# Minibinder variants against desulfoferrodoxin

The target is desulfoferrodoxin from Bacillota: MKLLKCPICGNVVEVVEDHGVPVMCCGKPMVEIKAGEVDAAVEKHVPVVKLESDYLVVTVGEVLHPMTAEHLISNIWVEFSDGSAMKVTLTAEDEPIAKFDVANKKGKATVYEYCNLHGLWKTEIDL

The starting binder is: QRVIRAYFYVYRRRDGKDYYIFYYRESVVDKNGEVSYKRYRVAEVEDNPDAEEPIAEAEAEARRLAYRQQ

Here is the predicted structure of the unmutated complex.
Amino acid sequence: MKLLKCPICGNVVEVVEDHGVPVMCCGKPMVEIKAGEVDAAVEKHVPVVKLESDYLVVTVGEVLHPMTAEHLISNIWVEFSDGSAMKVTLTAEDEPIAKFDVANKKGKATVYEYCNLHGLWKTEIDL
Amino acid sequence: QRVIRAYFYVYRRRDGKDYYIFYYRESVVDKNGEVSYKRYRVAEVEDNPDAEEPIAEAEAEARRLAYRQQ
Repeated sequence: MKLLKCPICGNVVEVVEDHGVPVMCCGKPMVEIKAGEVDAAVEKHVPVVKLESDYLVVTVGEVLHPMTAEHLISNIWVEFSDGSAMKVTLTAEDEPIAKFDVANKKGKATVYEYCNLHGLWKTEIDL
Repeated sequence: QRVIRAYFYVYRRRDGKDYYIFYYRESVVDKNGEVSYKRYRVAEVEDNPDAEEPIAEAEAEARRLAYRQQ
């Protein structure tokens, strides 16, 4: 998965199909963002995961992240080794928690979250 | 009971150089049913675009430790 961010307006986009041409936003090339590149608290940002029956329960993080209009986990998602993905969009009224039905999923699963102030974070498990 | 271990990394810039710091994490359920976490630093490796083998080796090691049986 490849994510780009506009350094001006903060738009975040996923490159679904990449043909090697820069993506422009606000007159500037968008910049690829990497997991964990923002120097912020690991214990609040790296997703923590557990399997409960056939559900992958994702919580952000060891210490629960704040959820306010100004500072929140806006998205949690997972990519599976079969090429499928599942995603939830969160608002400030939500807890930073997601549950995914993984009954038919095996192998590596990569779990991401996006914090509007502290960027992209991820962890990986083997199902 | 199943112990959940997960692999992750962070990416840091220091003194004009970029580094990967690879971890794995274990989840432990206490006597009250509360989950606690312990993370283990596996490796710190410079992100050198001309030498990717050390990064791949460190990542593979973190995955091996995270996915080992207990």

All structures and outcomes here are computed predictions, so experiments might show something different.

1. What happens when the starting binder takes both Tyr7 to Asp and Tyr37 to Gly? Tyr7 forms backbone hydrogen bonds with target Thr123 and Glu124, while Tyr37 rests against target Val48 and Glu62. Prediction: The modelled interaction gets much weaker, with no reliable placement of the binder. Lost aromatic packing or destabilized strands could be responsible, but the edits' effects cannot be separated. The start remains the running best.

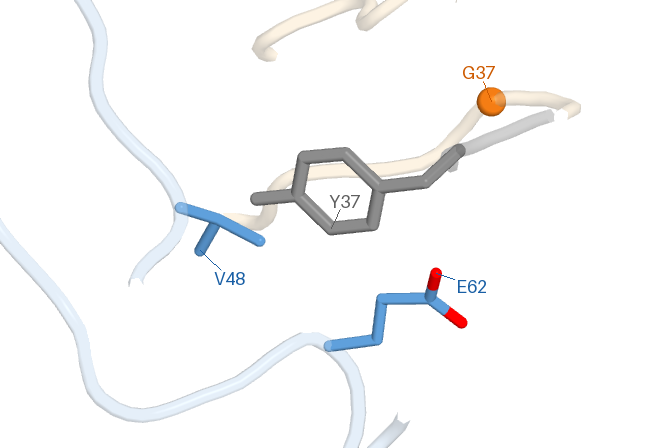
Tyr37 to Gly is overlaid on the earlier pose, with the old side chain gray, the new residue orange and target Val48 and Glu62 blue. Only one of the repeated predictions is pictured each time, with dashes for its possible hydrogen bonds; the text follows the consensus of the predictions, so the two can differ.

2. How does Tyr37 to Thr fare alone, replacing the ring that lies against target Val48 and Glu62? Prediction: This mutant has a much weaker modelled interaction and no dependable bound arrangement. Threonine generally suits strands, so the likelier problem is that it cannot reach the surface tyrosine covers.

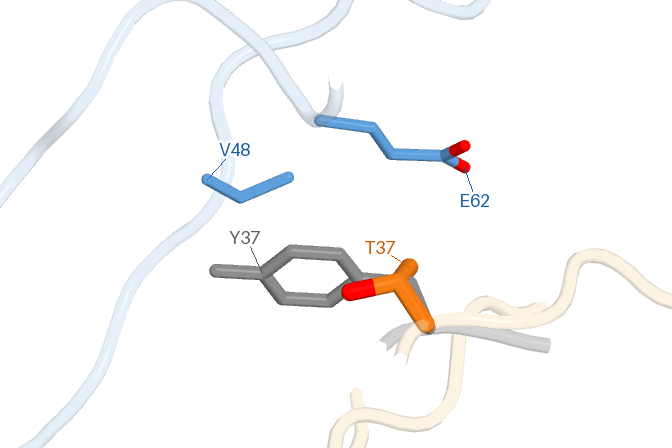
Tyr37 to Thr is overlaid on the earlier pose beside target Val48 and Glu62.

3. Neither Arg2 nor Ser27 of the binder touches the target steadily. What follows from Arg2 to Met with Ser27 to Thr? Prediction: The modelled interaction gets much stronger, and this mutant becomes the running best. Met2 grazes target Leu51, Thr27 grazes target Val49, and binder Ile4 now settles against Leu51. Added nonpolar surface may suit this hydrophobic stretch, though such light contacts hardly explain so large a gain.

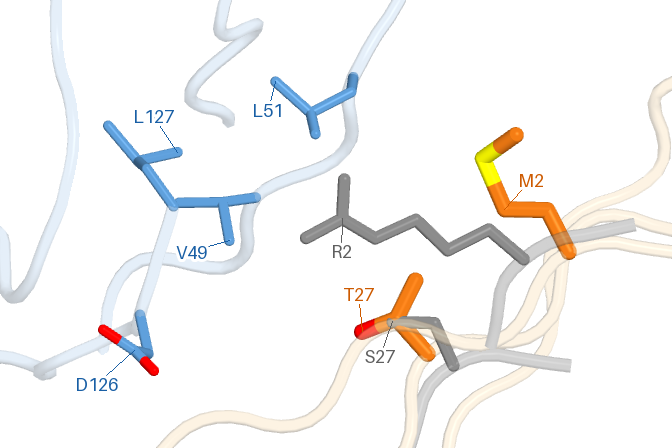
Arg2 to Met and Ser27 to Thr appear with target Val49, Leu51, Asp126 and Leu127.

4. Binder Arg39 leans on target Val42 and forms a salt bridge with target Glu62. What does Arg39 to Tyr do? Prediction: It weakens the modelled interaction. Tyrosine keeps the Val42 contact and hydrogen-bonds to Glu62, but a neutral hydroxyl is probably a poorer partner for that carboxylate than a positive charge.

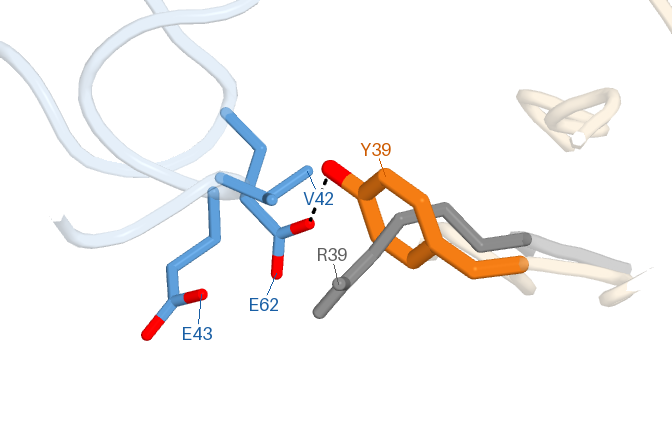
Arg39 to Tyr is shown with target Val42, Glu43 and Glu62.

5. What comes of pairing Phe8 to Met with Tyr67 to Phe? Phe8 sits among target Val42, Val46 and Thr123. Tyr67, on the binder's helix, hydrogen-bonds to target Glu124 and touches target Lys108, Ile125 and Asp126. Prediction: The modelled interaction becomes far weaker, leaving the binder's position uncertain. The loss of the ring at position 8, the hydroxyl at 67 or both may be the cause.

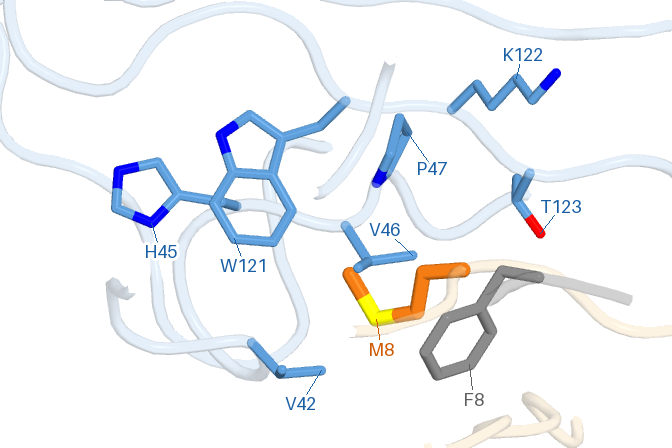
Phe8 to Met is overlaid on the earlier pose among target Val42, Val46 and Thr123.

6. Binder Tyr9 touches target Lys122, while binder Arg25 bonds to the backbone of target Pro47, meets target Val48 and pairs with target Glu62. What is the effect of Tyr9 to His with Arg25 to Gln? Prediction: A much weaker modelled interaction results. No trustworthy complex emerges, so contacts cannot show which edit is responsible.

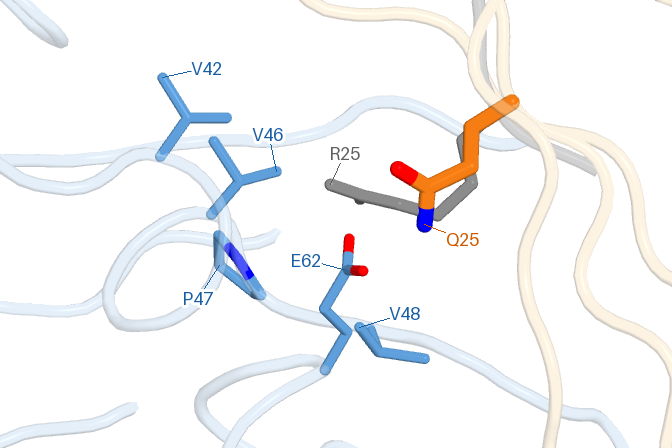
Arg25 to Gln appears near target Pro47, Val48 and Glu62.

7. How does the running best respond to Tyr67 to Arg, which replaces a ring that hydrogen-bonds to target Glu124 and lies against target Lys108, Ile125 and Asp126? Prediction: Its modelled interaction gets much weaker. Arginine only brushes Asp126. In this design, a flexible positive side chain apparently cannot make up for the lost packing and hydrogen bonds, despite the acidic neighbors.

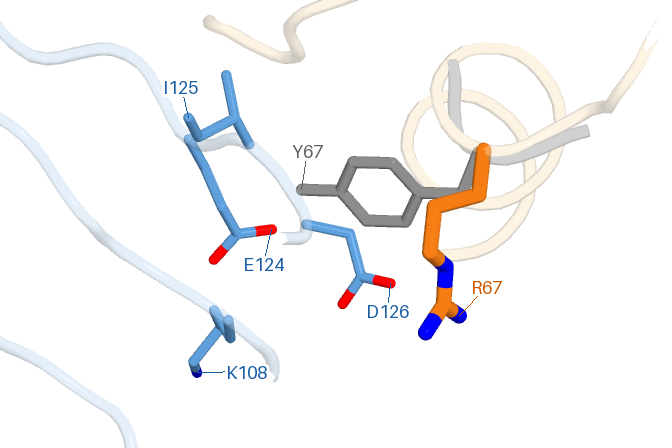
Tyr67 to Arg is shown with target Lys108, Glu124, Ile125 and Asp126.

8. What happens with Met2 to Gln and Phe8 to Tyr together? Met2 lightly touches target Leu51, and Phe8 nestles against target Val42, Val46 and Thr123. Prediction: The modelled interaction is far weaker, even though Gln2 hydrogen-bonds to the Leu51 backbone and Tyr8 keeps the old ring's neighbors. Binder Ile4 loses Leu51 and binder Arg39 loses Val42, suggesting that the surrounding fit is disturbed.

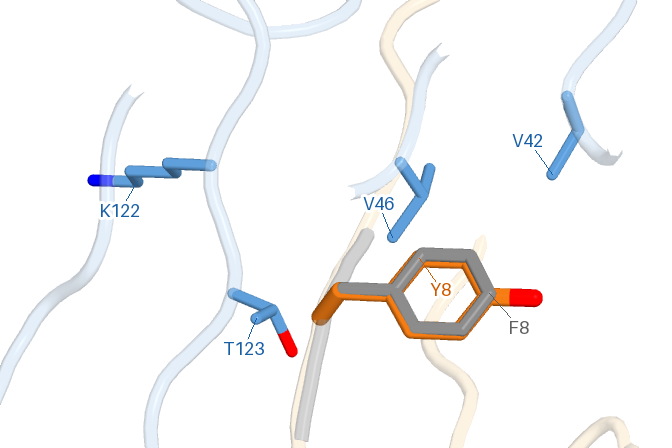
Phe8 to Tyr appears with target Val42, Val46, Lys122 and Thr123.

9. What does Phe8 to Tyr do by itself, at the same patch of target Val42, Val46 and Thr123? Prediction: This edit is enough to make the modelled interaction much weaker. The ring keeps those contacts, but binder Arg39 again parts from Val42. The added hydroxyl is probably hard to accommodate in a snug, largely nonpolar site.

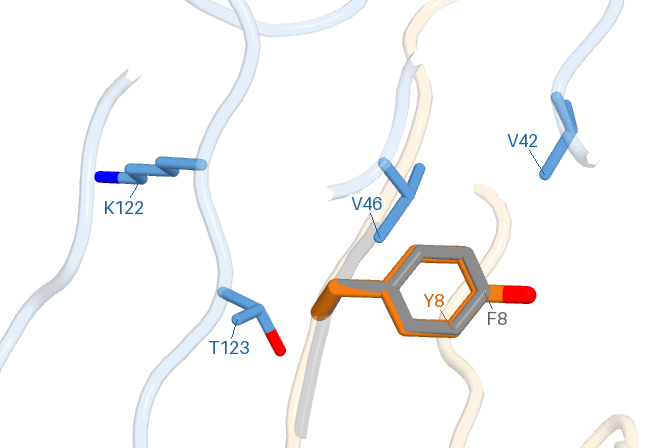
Phe8 to Tyr alone is shown beside target Val42, Val46, Lys122 and Thr123.

10. Binder Ile4 lies against target Lys50 and Leu51, while binder Tyr11 shares a backbone hydrogen bond with target Gly36 and touches target Glu37. How does Ile4 to Trp with Tyr11 to Lys fare? Prediction: The modelled interaction strengthens, and both edits enter the running best. Each position keeps its partners, and binder Thr27 gains a hydrogen bond to the backbone of target Val49. Tryptophan's broader surface or lysine's charge near Glu37 could contribute, but neither is tested alone.

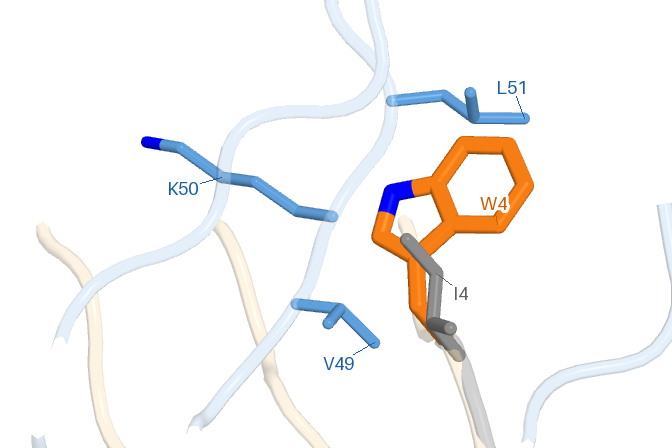
Ile4 to Trp appears with target Val49, Lys50 and Leu51.

11. With Trp4 and Lys11 in the binder, what does Tyr67 to Arg do? The tyrosine still hydrogen-bonds to target Glu124 and covers target Ile125 and Asp126. Prediction: The modelled interaction is about unchanged, and the edit is not kept. Arg67 skims Glu124 and Asp126, while binder Arg63 gains packing against Glu124. The contrast with mutant 7 suggests that the need for tyrosine depends on the rest of the interface.

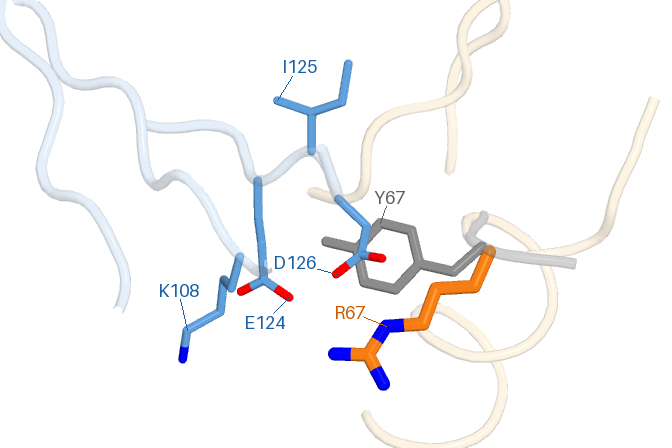
Tyr67 to Arg is drawn beside target Lys108, Glu124, Ile125 and Asp126.

12. What follows from Phe8 to Gln with Arg12 to Tyr? Phe8 contacts target Val42, Val46 and Thr123. Arg12 forms a salt bridge with target Asp39 and hydrogen-bonds to the surrounding loop's backbone at Gly36, Val38 and Ala40. Prediction: The modelled interaction weakens greatly, and no convincing pose remains. A polar amide plausibly suits the valines poorly, and tyrosine is unlikely to reproduce arginine's network, so either edit could be at fault.

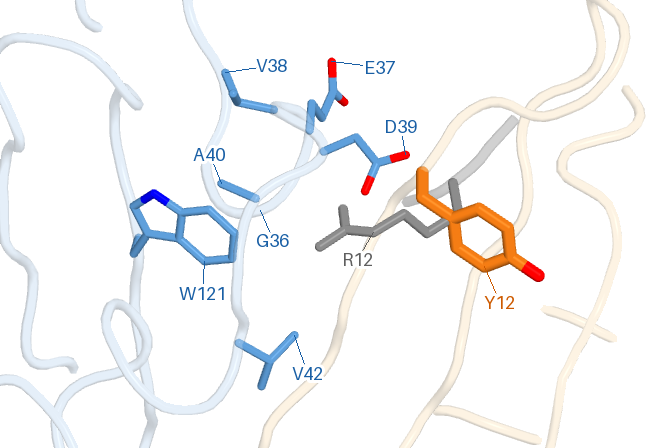
Arg12 to Tyr is overlaid on the earlier pose beside the target loop from Gly36 to Ala40.

13. What is the effect of Tyr37 to Glu, where the binder's ring meets target Val48 and Glu62? Prediction: The modelled interaction gets much weaker, and the binder cannot be placed with confidence. Glutamate gives up the aromatic surface and may also repel Glu62. Together with the threonine mutant, this points to a need for ring packing here.

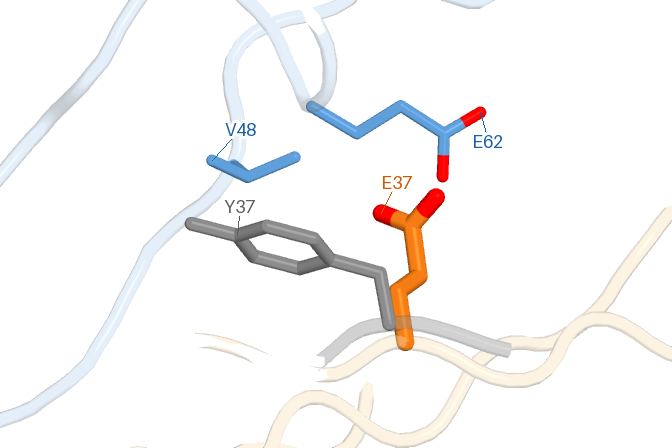
Tyr37 to Glu is overlaid on the earlier pose with target Val48 and Glu62.

14. Binder Ala6 lightly touches target Val49 and the stretch from Thr123 to Ile125, and binder Thr27 hydrogen-bonds to the Val49 backbone. What comes of Ala6 to His with Thr27 to Val? Prediction: The pair gives a weaker modelled interaction. His6 presses against target Val48, Val49, Thr123 and Ile125 and bonds to the Val49 backbone, while Val27 meets Val48. Crowding at position 6 or losing the threonine hydroxyl may outweigh these new contacts.

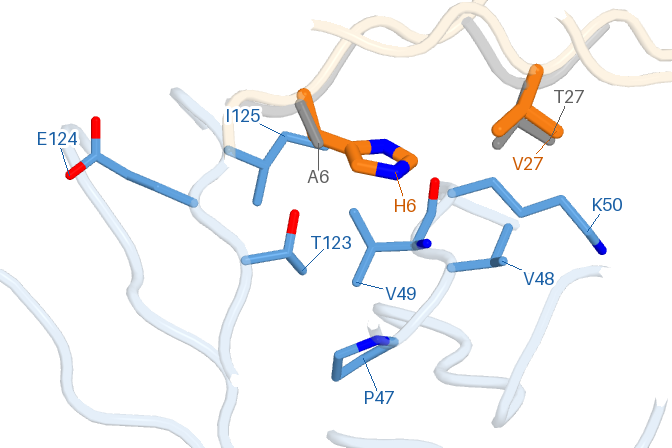
Ala6 to His and Thr27 to Val appear with target Val48, Val49, Thr123 and Ile125.

15. How does Phe8 to Leu with Arg12 to Met fare? Phe8 rests on target Val42, Val46 and Thr123, and Arg12 holds the target loop around Asp39. Prediction: The modelled interaction is much weaker, with no settled binding geometry. Leucine is hydrophobic but lacks the flat ring, and methionine offers neither charge nor side-chain hydrogen-bond donors. Either loss, or both, could matter.

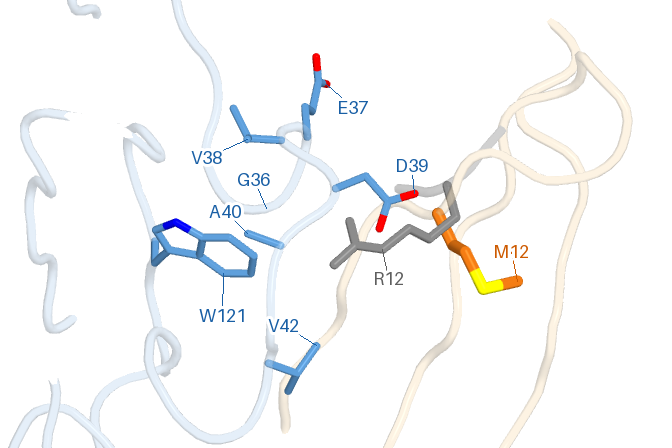
Arg12 to Met is overlaid on the earlier pose near target Gly36, Val38, Asp39 and Ala40.

16. Binder Lys11 contacts target Gly36 and Glu37, while binder Tyr67 spans target Glu124 to Asp126. What happens with Lys11 to Arg and Tyr67 to His? Prediction: The modelled interaction holds about steady, so the running best stays. Arg11 preserves lysine's charge and contacts, whereas His67 touches only Asp126. Binder Arg63 again gains packing against Glu124, perhaps offsetting the lost tyrosine hydrogen bonds.

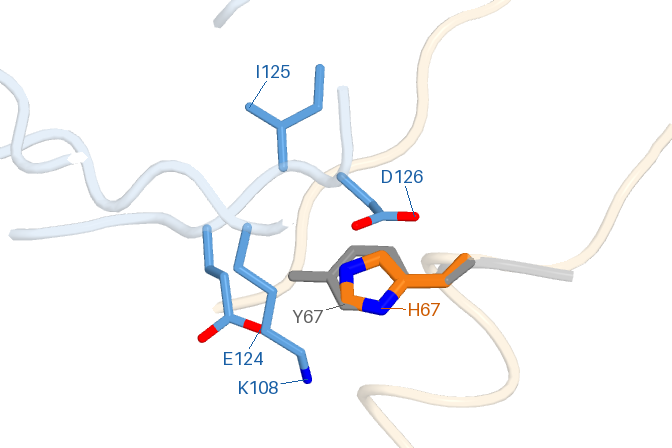
Tyr67 to His is shown with target Lys108, Glu124, Ile125 and Asp126.

17. In the running best, Tyr9 both lies against target Lys122 and hydrogen-bonds to it. What does Tyr9 to Phe do? Prediction: It leaves the modelled interaction about the same and is not carried forward. The ring still meets Lys122 without the hydrogen bond, suggesting that the hydroxyl adds little.

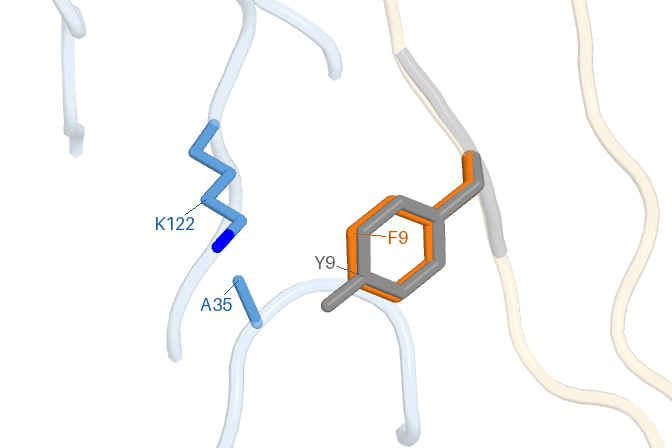
Tyr9 to Phe appears with target Ala35 and Lys122.

18. What follows from Arg25 to Ile, given that the arginine touches target Val48 and forms a salt bridge with target Glu62? Prediction: The modelled interaction weakens sharply, and the complex has no reliable structure. A branched, wholly nonpolar side chain may fit poorly near the target backbone and Glu62, though there are no contacts to confirm this.

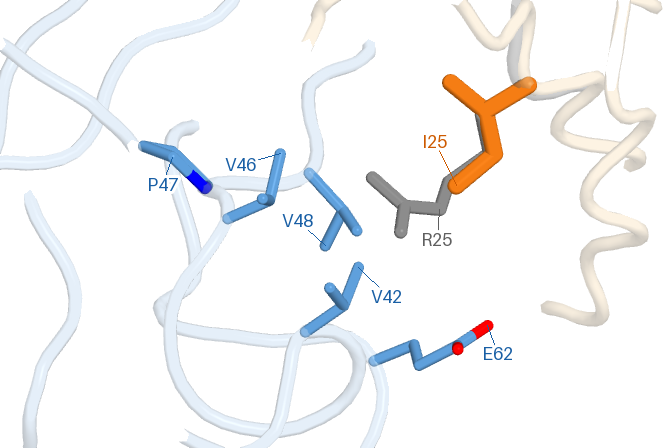
Arg25 to Ile is overlaid on the earlier pose near target Val46, Pro47, Val48 and Glu62.

19. What follows from Arg25 to Asn, replacing the same partner of target Val48 and Glu62? Prediction: The modelled interaction gets stronger, making this mutant the running best. Asn25 lightly touches target Val46, Pro47, Val48 and Thr123, and binder Ala6 now rests against Thr123. The salt bridge is evidently dispensable, and a short polar side chain may let the binder sit closer.

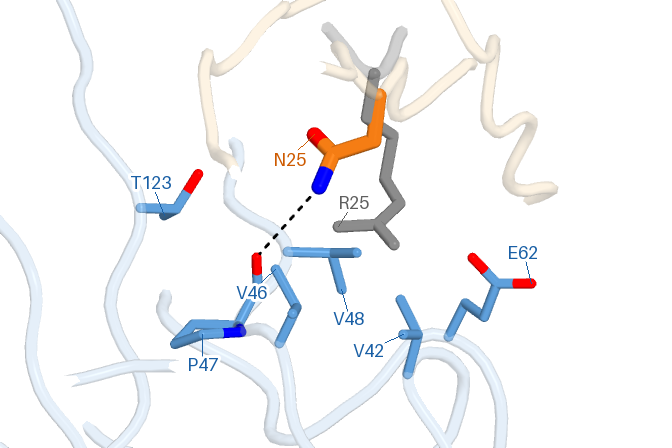
Arg25 to Asn is shown with target Val46, Pro47, Val48, Glu62 and Thr123.

The best design overall is mutant 19, whose modelled interaction is much stronger than the start's. It carries Arg2 to Met, Ile4 to Trp, Tyr11 to Lys, Arg25 to Asn and Ser27 to Thr.

Its sequence is: QMVWRAYFYVKRRRDGKDYYIFYYNETVVDKNGEVSYKRYRVAEVEDNPDAEEPIAEAEAEARRLAYRQQ

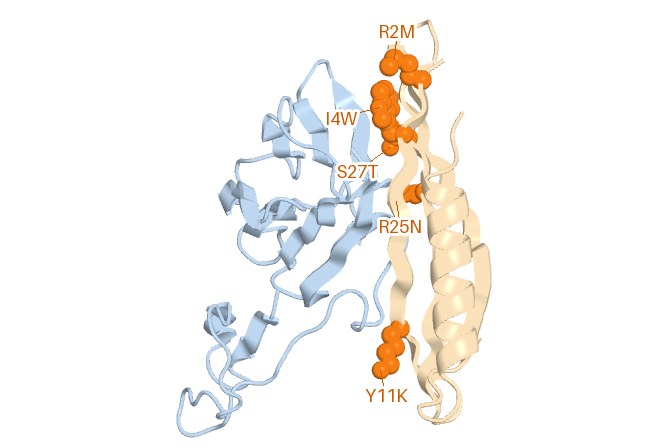
The final complex shows the target in pale blue and the binder in pale orange, with side chains that differ from the start as orange spheres.

Against this target, the predictions favor a binder whose first strand pairs its backbone with target Glu124 and Gly36, through positions 7 and 11. Along that strand, they favor Phe8 against target Val42, Val46 and Thr123. Arg12 appears to anchor the target's Asp39 loop, although it is only ever changed alongside Phe8. On the binder's other strands, the preferred residues are aromatic Tyr37 over target Val48 and Glu62, positive Arg39 beside Glu62, and small, polar Asn25. Met2 with Thr27, and Trp4 with Lys11, help as pairs, with all but Lys11 lying near target Val49 to Leu51.

The predictions disfavor an added hydroxyl at binder position 8, a small or acidic residue at 37, tyrosine at 39, isoleucine at 25, and His6 combined with Val27. Position 9 accepts phenylalanine as readily as tyrosine, while position 67 tolerates replacement only in the tested designs that carry Trp4 and Lys11.